# Reading a nanobody interface, mutant by mutant

The starting design is a nanobody that lays its three binding loops, CDR1, CDR2 and CDR3, across the helices, a loop and a strand of its target, an ABM domain-containing protein. Every structure here, and every gain, loss or tie, is a computed estimate rather than a measurement.

Target sequence: MSRVTFVSRMTVKEGREADFVRLCKQLTEKVHASEPDTLYYEFFRLREPRRYAVIESFASQEAEEAHMNSAALAELGPGIIDCLDGEYVREYLDPFEAP

Starting nanobody: QVQLQESGGGLVAAGGSLRLSCAASGNSFFLLLAGWYRQAPGKERELVASIFLNVKANYADSVKGRFTISRDNAKNTVYLAMASLKPEDTAVYYCAAADRVRGPFSDITESDFDYWGQGTQVTVSS

Here is the predicted structure of the unmutated complex.
Amino acid sequence: MSRVTFVSRMTVKEGREADFVRLCKQLTEKVHASEPDTLYYEFFRLREPRRYAVIESFASQEAEEAHMNSAALAELGPGIIDCLDGEYVREYLDPFEAP
Amino acid sequence: QVQLQESGGGLVAAGGSLRLSCAASGNSFFLLLAGWYRQAPGKERELVASIFLNVKANYADSVKGRFTISRDNAKNTVYLAMASLKPEDTAVYYCAAADRVRGPFSDITESDFDYWGQGTQVTVSS
């Protein structure tokens, strides 16, 4: 099975960063507790104001799909998205030996 | 190149239900934004529903409570479940998608979508 890794970059609305960070921490805790096939899951502050990223790595496509359909994401995702300024870009990162 | 293929259209009596499907292929693992548009004869094409990831759905006021957008990431497919159909829902329905979001999620326009399907006809009889 091939690993799936990506980085997503986003911008948070003026005045919403505290809510965003709180919800991202809650989501991260749930992912770490409930998703053994999610190999890496962390949010980061970028150095530009109000810019953030998440790096996600999954053991397989099936693991990525399970995360995307998870109860944790369904619970916390809407609040996180409500904090966003709309710019959102995801970039998949393939290992050099990827098919 | 993402390719979108709609299915599930047809003729249905008023009050009935249909489920439209939109299968995405090509660069197939992920679409960030998906939506359904419709165009009735002589009218401008309008957004019916959009969904970001599997998380946030938006609906036109005219379909709110009757239509549901969803996606199945395992099948790379977006759905529009349509219930309580009215003759006014008669239109060609188009699937649209984008692999990035450029503006506010609450103000989605046609220019936010990079990929479009061919359309599927929905006809609601009286």
């Amino acid at each position: 099975m091939s690993r799936v890794t990506f980085v997503s970059r986003m911008t948070v609305k003026e005045g919403r960063e505290a809510d965003f960070v709180r919800l991202c921490k809650q989501l991260t805790e749930k992912v770490h507790a409930s998703e053994p096939d999610t190999l890496y899951y962390e949010f980061f502050r970028l150095r530009e104001p109000r810019r953030y990223a998440v790096i996600e790595s999954f053991a397989s496509q099936e693991a990525e799909e399970a995360h995307m359909n998870s109860a944790a994401l369904a619970e916390l995702g809407p609040g996180i998205i409500d904090c966003l300024d709309g710019e959102y870009v995801r970039e998949y990162l393939d290992p050099f030996e990827a098919p | 190149q993402v390719q979108l293929q709609e299915s599930g259209g047809g003729l249905v009596a008023a009050g009935g239900s249909l489920r439209l499907s939109c299968a995405a292929s090509g660069n197939s693992f992920f679409l960030l934004l998906a939506g359904w548009y419709r165009q009735a004869p002589g009218k401008e094409r309008e957004l019916v529903a959009s969904i970001f990831l599997n998380v946030k759905a938006n609906y036109a006021d005219s379909v709110k409570g009757r239509f549901t957008i969803s996606r199945d990431n395992a099948k790379n497919t977006v759905y529009l479940a349509m219930a309580s159909l009215k003759p006014e829902d008669t239109a060609v329905y188009y699937c649209a998608a984008a692999d990035r979001v450029r503006g506010p999620f609450s103000d989605i326009t046609e220019s936010d979508f990079d990929y479009w399907g061919q359309g599927t006809q929905v006809t609601v009889s009286s």

Numbering runs sequentially along each chain, without an antibody numbering scheme. CDR1 rests on the target's M68, Y88 and R90. CDR2 covers a helical patch from N69 to D82, while CDR3 follows the stretch from L84 to V89. Mutations are always in the nanobody, and each mutant is built from, and compared with, the best design so far: the incumbent.

## The helical patch and its neighbours

What do L32E and V55P do together? L32, in CDR1, lies against the target's Y88 and R90, and V55, in CDR2, against its L73, G77, P78 and I81. Predicted binding is far weaker, and the mutant finds no reliable pose. Burying a charge or constraining the loop with proline could each be responsible.

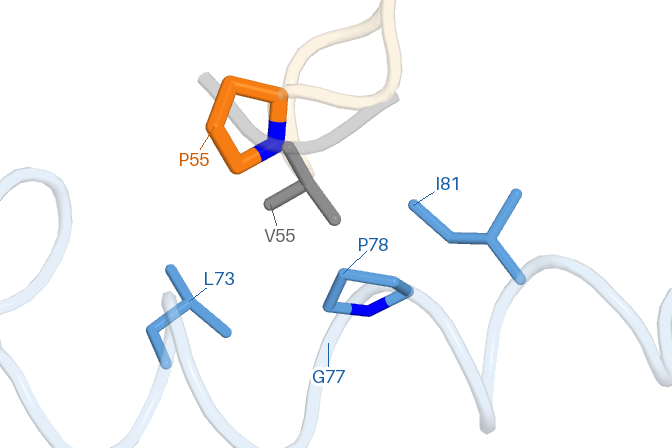
V55P laid onto the earlier pose by L73, G77, P78 and I81, with the old side chain gray, the new one orange and target residues blue. The close-ups each come from a single predicted structure, whose polar contacts are dashed; only those that persist from model to model count as bonds in the text.

How about F29R with V101G? F29, in CDR1, grazes the target's Q61, and V101, in CDR3, makes a backbone-to-backbone hydrogen bond with its Y88. The modelled interface improves, making this the incumbent. R29 brushes the target's Y92, G101 keeps the backbone bond, and the nanobody's A74 gains a backbone hydrogen bond to the target's E65. Glycine may let CDR3 settle more comfortably, though this pair cannot apportion the credit.

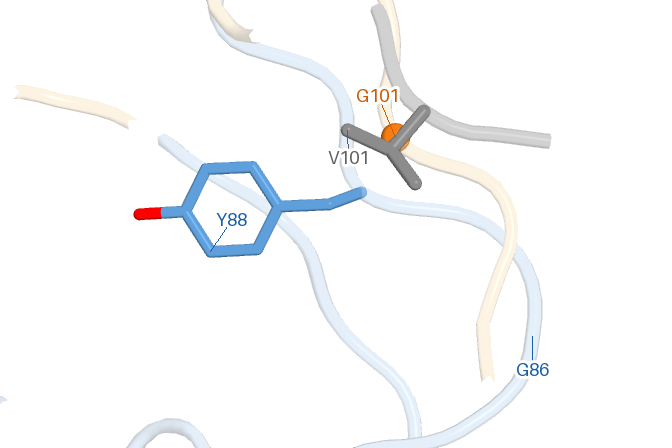
V101G near the target's G86 and Y88.

What happens with V55I, which enlarges the side chain facing the target's L73, G77, P78 and I81? It is predicted to stabilize the complex and is carried forward. Isoleucine touches the same residues. It keeps valine's branch next to the backbone and adds a carbon, which probably fills this nonpolar patch more fully.

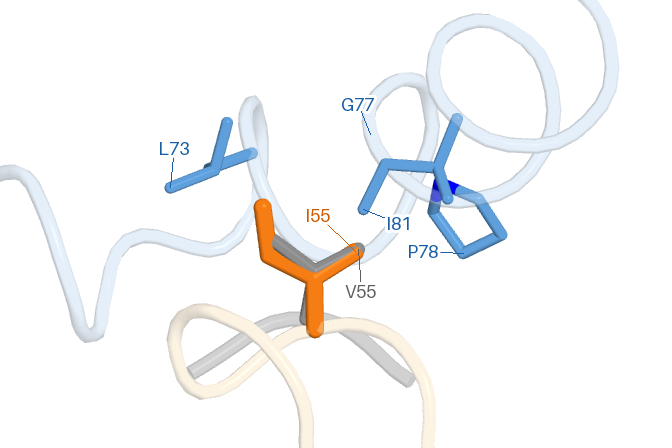
V55I against the target's L73, G77, P78 and I81.

## CDR3 along the target's loop

What if R100A is combined with G101V? R100 now packs against the target's E87 and forms a salt bridge with it, while G101 bonds to the backbone of Y88. Computed binding goes down. A100 touches the target's V89 but cannot pair with a charge, and the nanobody's G103 loses its backbone hydrogen bond to the target's G86. Either mutation could contribute.

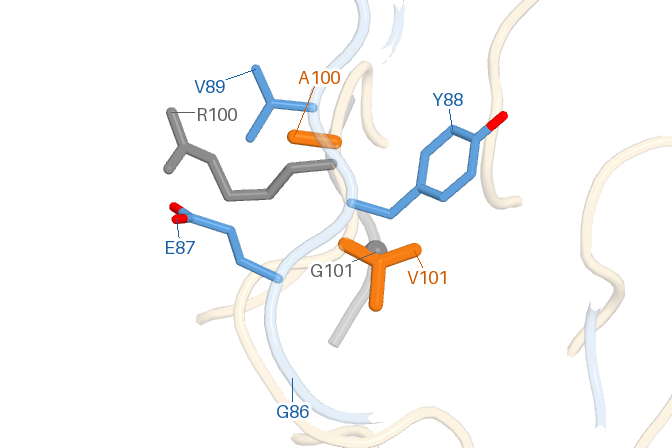
R100A and G101V beside the target's G86, E87, Y88 and V89.

And G101V alone, at that same backbone contact with Y88? The modelled interface deteriorates. The Y88 bond survives, but G103 again lets go of the target's G86, and R100 no longer packs against E87. A side chain at 101 seems to disturb how the neighbouring residues lie, which supports a role for glycine in the earlier gain.

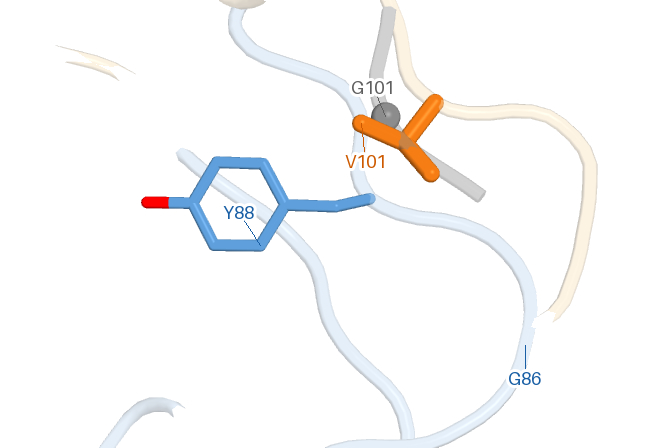
G101V near the target's G86 and Y88.

## Around the rim and the helices

How does F30N fare alongside D112E? F30, in CDR1, leans on the target's R90 and Y92, while D112, in CDR3, has no lasting contact. Predicted binding is essentially unchanged, so the incumbent stays. N30 still touches Y92, E112 remains unengaged, and the nanobody's N54 gains a hydrogen bond to the backbone of the target's M68. The ring at 30 appears dispensable.

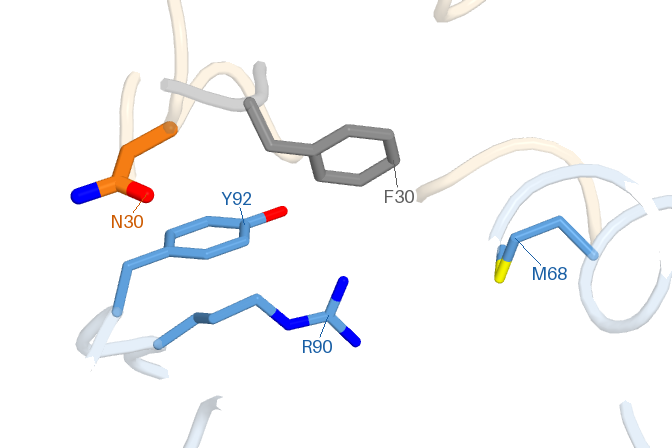
F30N among the target's M68, R90 and Y92.

What comes of I55L plus P104S? I55 covers the target's L73, G77, P78 and I81, and P104, in CDR3, just skims its D85. Computed binding drops sharply. The pose shifts, L55 misses P78, S104 has no steady partner, and the nanobody's F105 leaves the target's I81. Leucine's different branching may fit poorly, or losing proline may loosen CDR3.

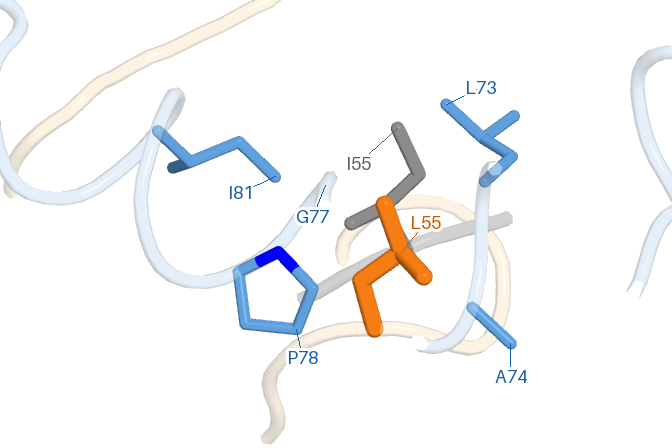
I55L by the target's L73, A74, G77, P78 and I81.

What about K56F with G101R? K56, in CDR2, lies on the target's I81 and forms a salt bridge with D82, while G101 holds the backbone of Y88. The pair is predicted to destabilize the complex severely, and no dependable pose emerges. Removing a charge pair and crowding the glycine site are both plausible causes.

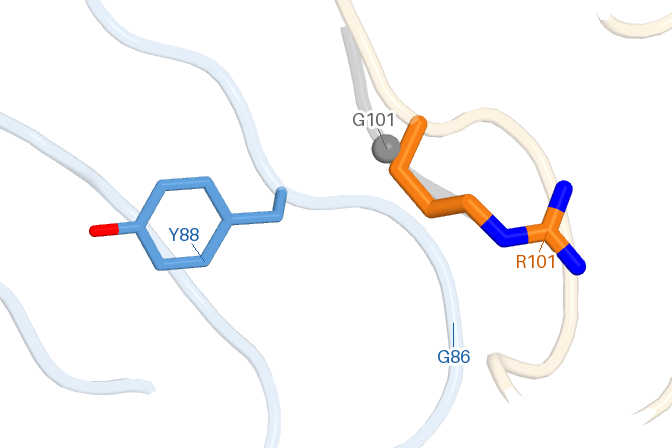
G101R near the target's G86 and Y88.

## The middle of CDR3

What does F105L do to a residue whose ring rests on the target's I81 and L84? Predicted binding is weaker. L105 makes no steady contact, and over in CDR1, F30 comes away from the target's R90 and Y92. In this setting, the shorter side chain apparently cannot replace the ring's nonpolar packing.

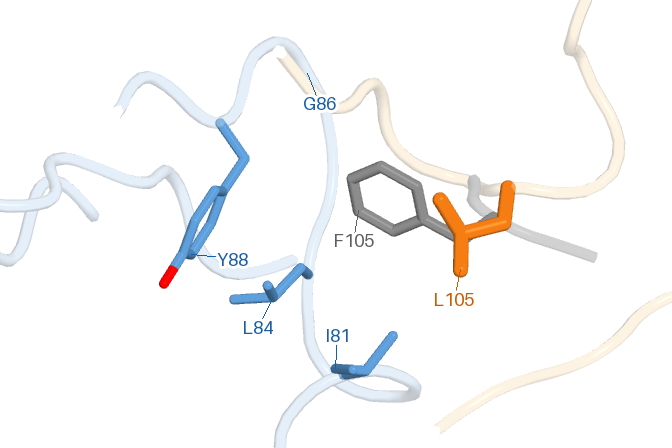
F105L near the target's I81, L84, G86 and Y88.

Does S106G matter, given that S106 has no regular contact with the target? The modelled interface deteriorates badly. G106 is also unengaged, but K56 loses its salt bridge to the target's D82, and F30 leaves R90 and Y92. Serine may help hold CDR3 in a shape that glycine makes too flexible.

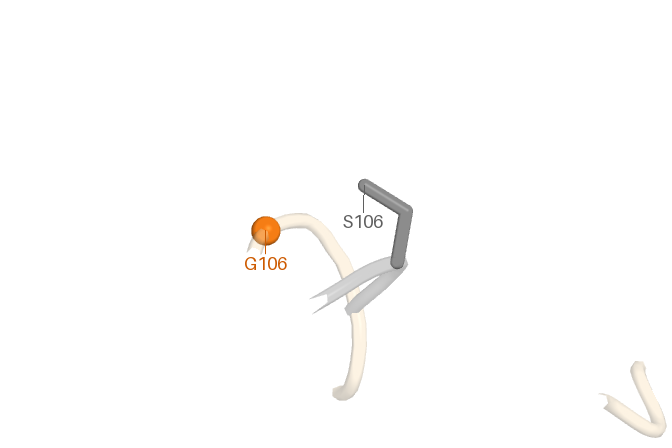
S106G, with the old binder laid onto the new pose and no target residue near enough to draw.

## Helix, strand and loop contacts

What follows from I55W and R100Y? I55 sits on the helical patch, and R100 pairs with the target's E87. Computed binding falls steeply. W55 touches the same target residues as isoleucine, but neighbouring N54 loses its hydrogen bond to the target's N69. Y100 trades the salt bridge for contact with Y92. Excess bulk and the missing charge could both count.

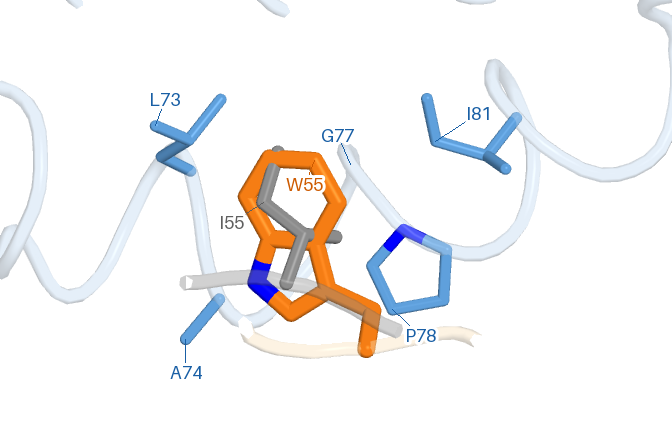
I55W against the target's L73, A74, G77, P78 and I81.

How do F30W and G101A compare with the incumbent, where F30 rests on the target's R90 and Y92 and G101 bonds to Y88? They are predicted to destabilize the complex. W30 only grazes Y92, while A101 keeps the backbone bond. The larger ring may not seat well, and even a methyl group may be unwelcome at 101.

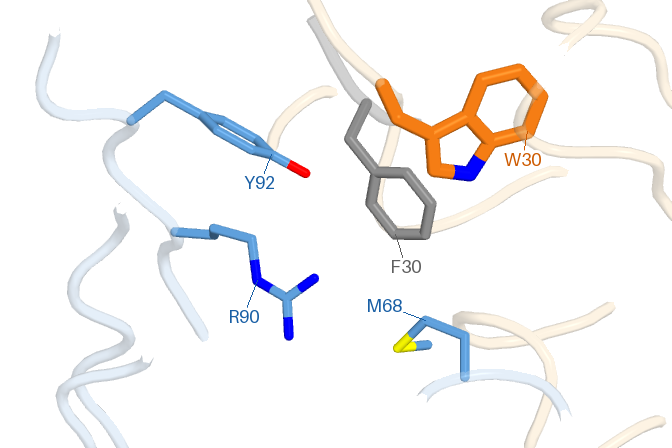
F30W near the target's M68, R90 and Y92.

What does I55M make of isoleucine's place on the target's L73, G77, P78 and I81? Predicted binding is much weaker, with no convincing pose. Since methionine is also nonpolar and similar in size, shape probably matters: a compact, branched side chain suits this patch better than a long, flexible one.

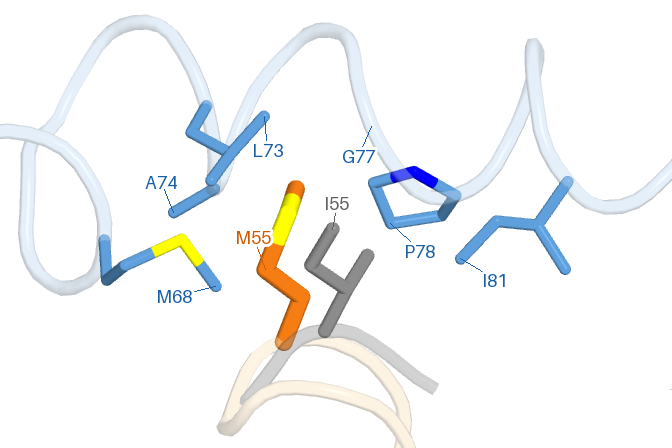
I55M laid onto the earlier pose by the target's M68, L73, A74, G77, P78 and I81.

Next is R29Y: what happens to a residue that now touches the target's Y92 and forms a salt bridge with D94? Computed binding holds about level, and the incumbent remains. Y29 has no persistent contact, so that salt bridge seems to be worth little, perhaps because it lies at the exposed rim.

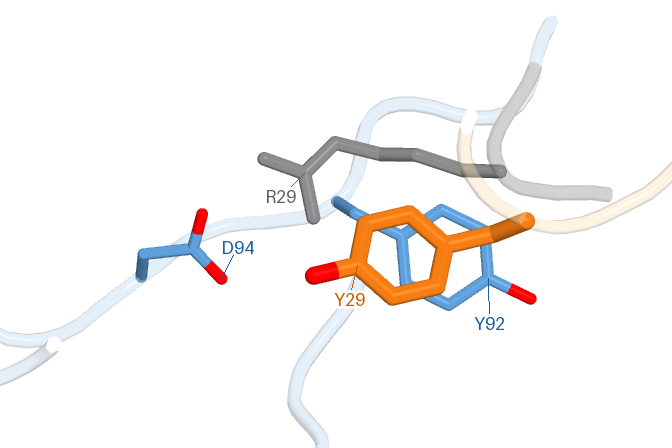
R29Y beside the target's Y92 and D94.

What does G101S do at the backbone contact with the target's Y88? The modelled interface deteriorates dramatically. S101 merely brushes E87 and Y88, and the hydrogen bond is gone. Like the valine result, this suggests that the loop fits best with no side chain here.

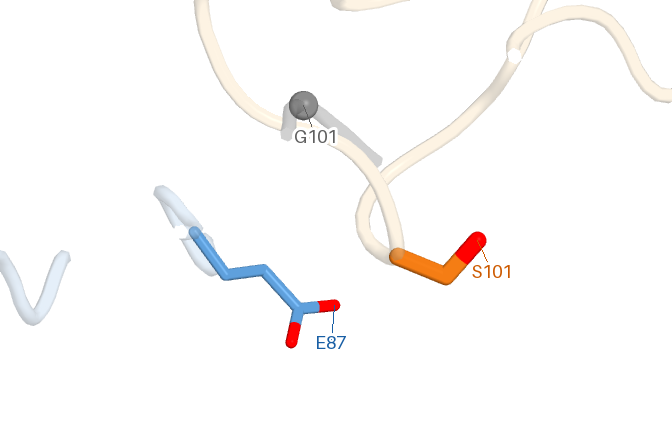
G101S near the target's E87, with the old binder laid onto the new pose.

## Around Y88 and R90

What if L32I accompanies F105L? L32 lies on the target's Y88 and R90, and F105 on its I81 and L84. Predicted binding is stronger, and both mutations enter the incumbent. I32 packs against Y88, L105 has no steady contact, and N54 gains a hydrogen bond to the backbone of the target's M68. Because F105L alone was a loss, L32I probably drives the gain, on its own or through the combination. The contacts do not clearly show why.

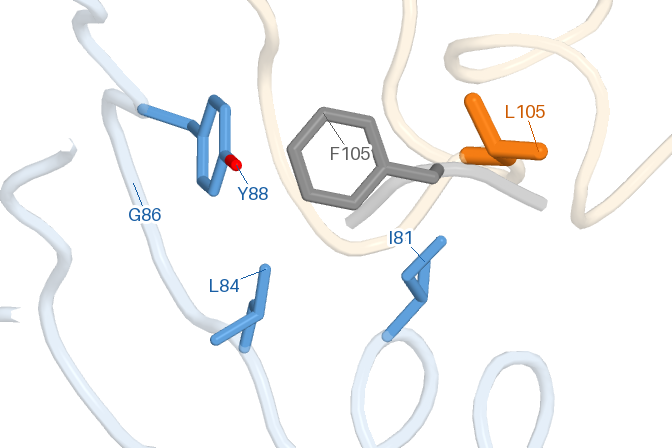
F105L near the target's I81, L84, G86 and Y88.

How does F30N behave with D114S? F30 now touches only the target's Y92, and D114, in CDR3, has no stable contact. Computed binding goes up, and the pair is kept. N30 retains Y92 and hydrogen-bonds to the backbone of the target's R90, which phenylalanine's ring cannot do. That bond may help, but F30N was neutral in its earlier pairing, so the new background or removing an acid near this acidic target could also matter.

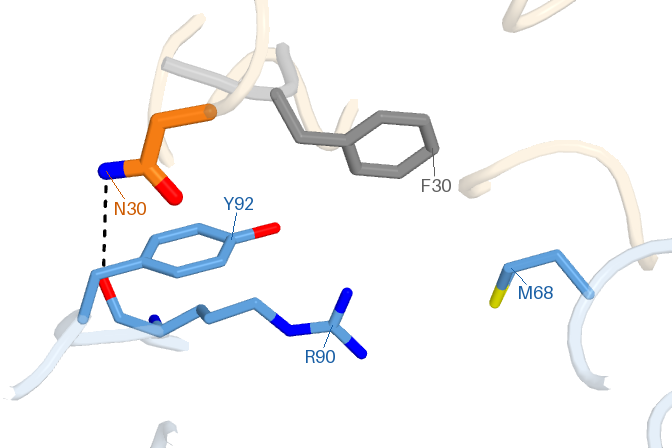
F30N among the target's M68, R90 and Y92.

What do L53W and G101R bring? L53, in CDR2, rests on the target's M68, and G101 bonds to the backbone of Y88. They are predicted to destabilize the complex greatly. W53 keeps M68, reaches Y88 and R90, and hydrogen-bonds to Y88, while R101 retains the backbone bond. Yet I32, F52 and R100 lose packing against the target's R90, L84 and E87, respectively. Either bulky newcomer may be displacing its neighbours, so extra contacts need not mean a better fit.

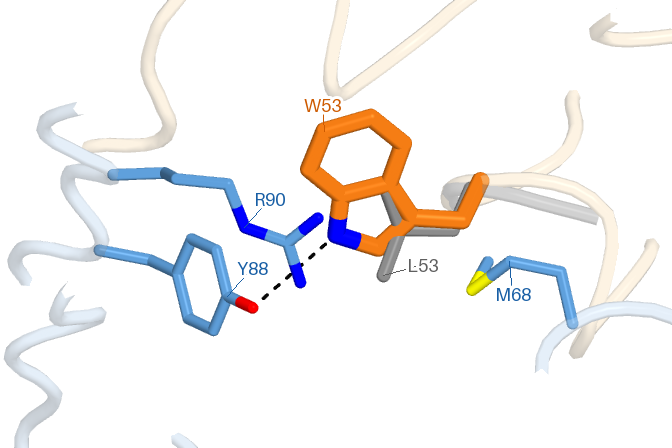
L53W by the target's M68, Y88 and R90.

## The whole interface

The best design overall carries F29R, F30N, L32I, V55I, V101G, F105L and D114S. Its predicted binding is far stronger than the starting design's, and its interface is modelled with confidence.

Final nanobody: QVQLQESGGGLVAAGGSLRLSCAASGNSRNLILAGWYRQAPGKERELVASIFLNIKANYADSVKGRFTISRDNAKNTVYLAMASLKPEDTAVYYCAAADRGRGPLSDITESDFSYWGQGTQVTVSS

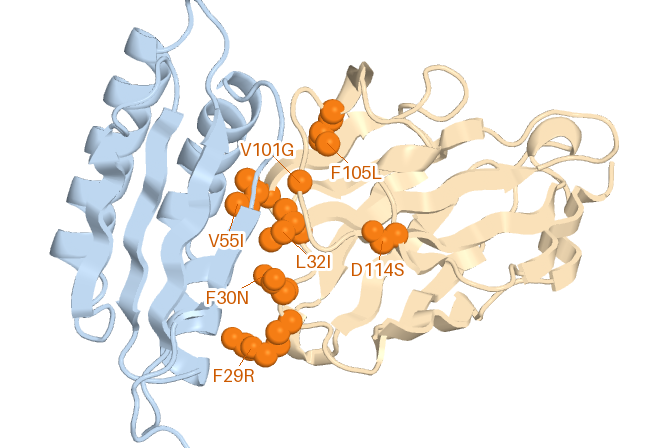
The final complex, with the target pale blue, the binder pale orange and side chains that differ from the start as orange spheres.

On the target's helices, the predictions favor a compact, branched, nonpolar side chain at nanobody position 55, with isoleucine the best tried. Around it, L53 covers the target's M68, N54 hydrogen-bonds to M68 and N69, F52 packs on I81, L84 and Y88, and K56 supplies a positive charge for D82.

Along the target's loop, they favor glycine at 101, with G101 and G103 pairing with the backbones of Y88 and G86, and R100 meeting E87. Toward the strand, nonpolar I32 rests on the target's Y88 and R90, and small, polar N30 reaches the R90 backbone. The supporting case for most of these residues comes from contacts and paired mutations, so it is less firm than for 55 and 101.

Position 29 looks forgiving, and leucine at 105 comes out ahead only alongside I32. The predictions argue against methionine at 55, any tested side chain at 101 and glycine at 106. More tentatively, they disfavor an acid at 32, bulky rings in CDR2 at 53 or 55, and giving up the positive charges at 56 and 100.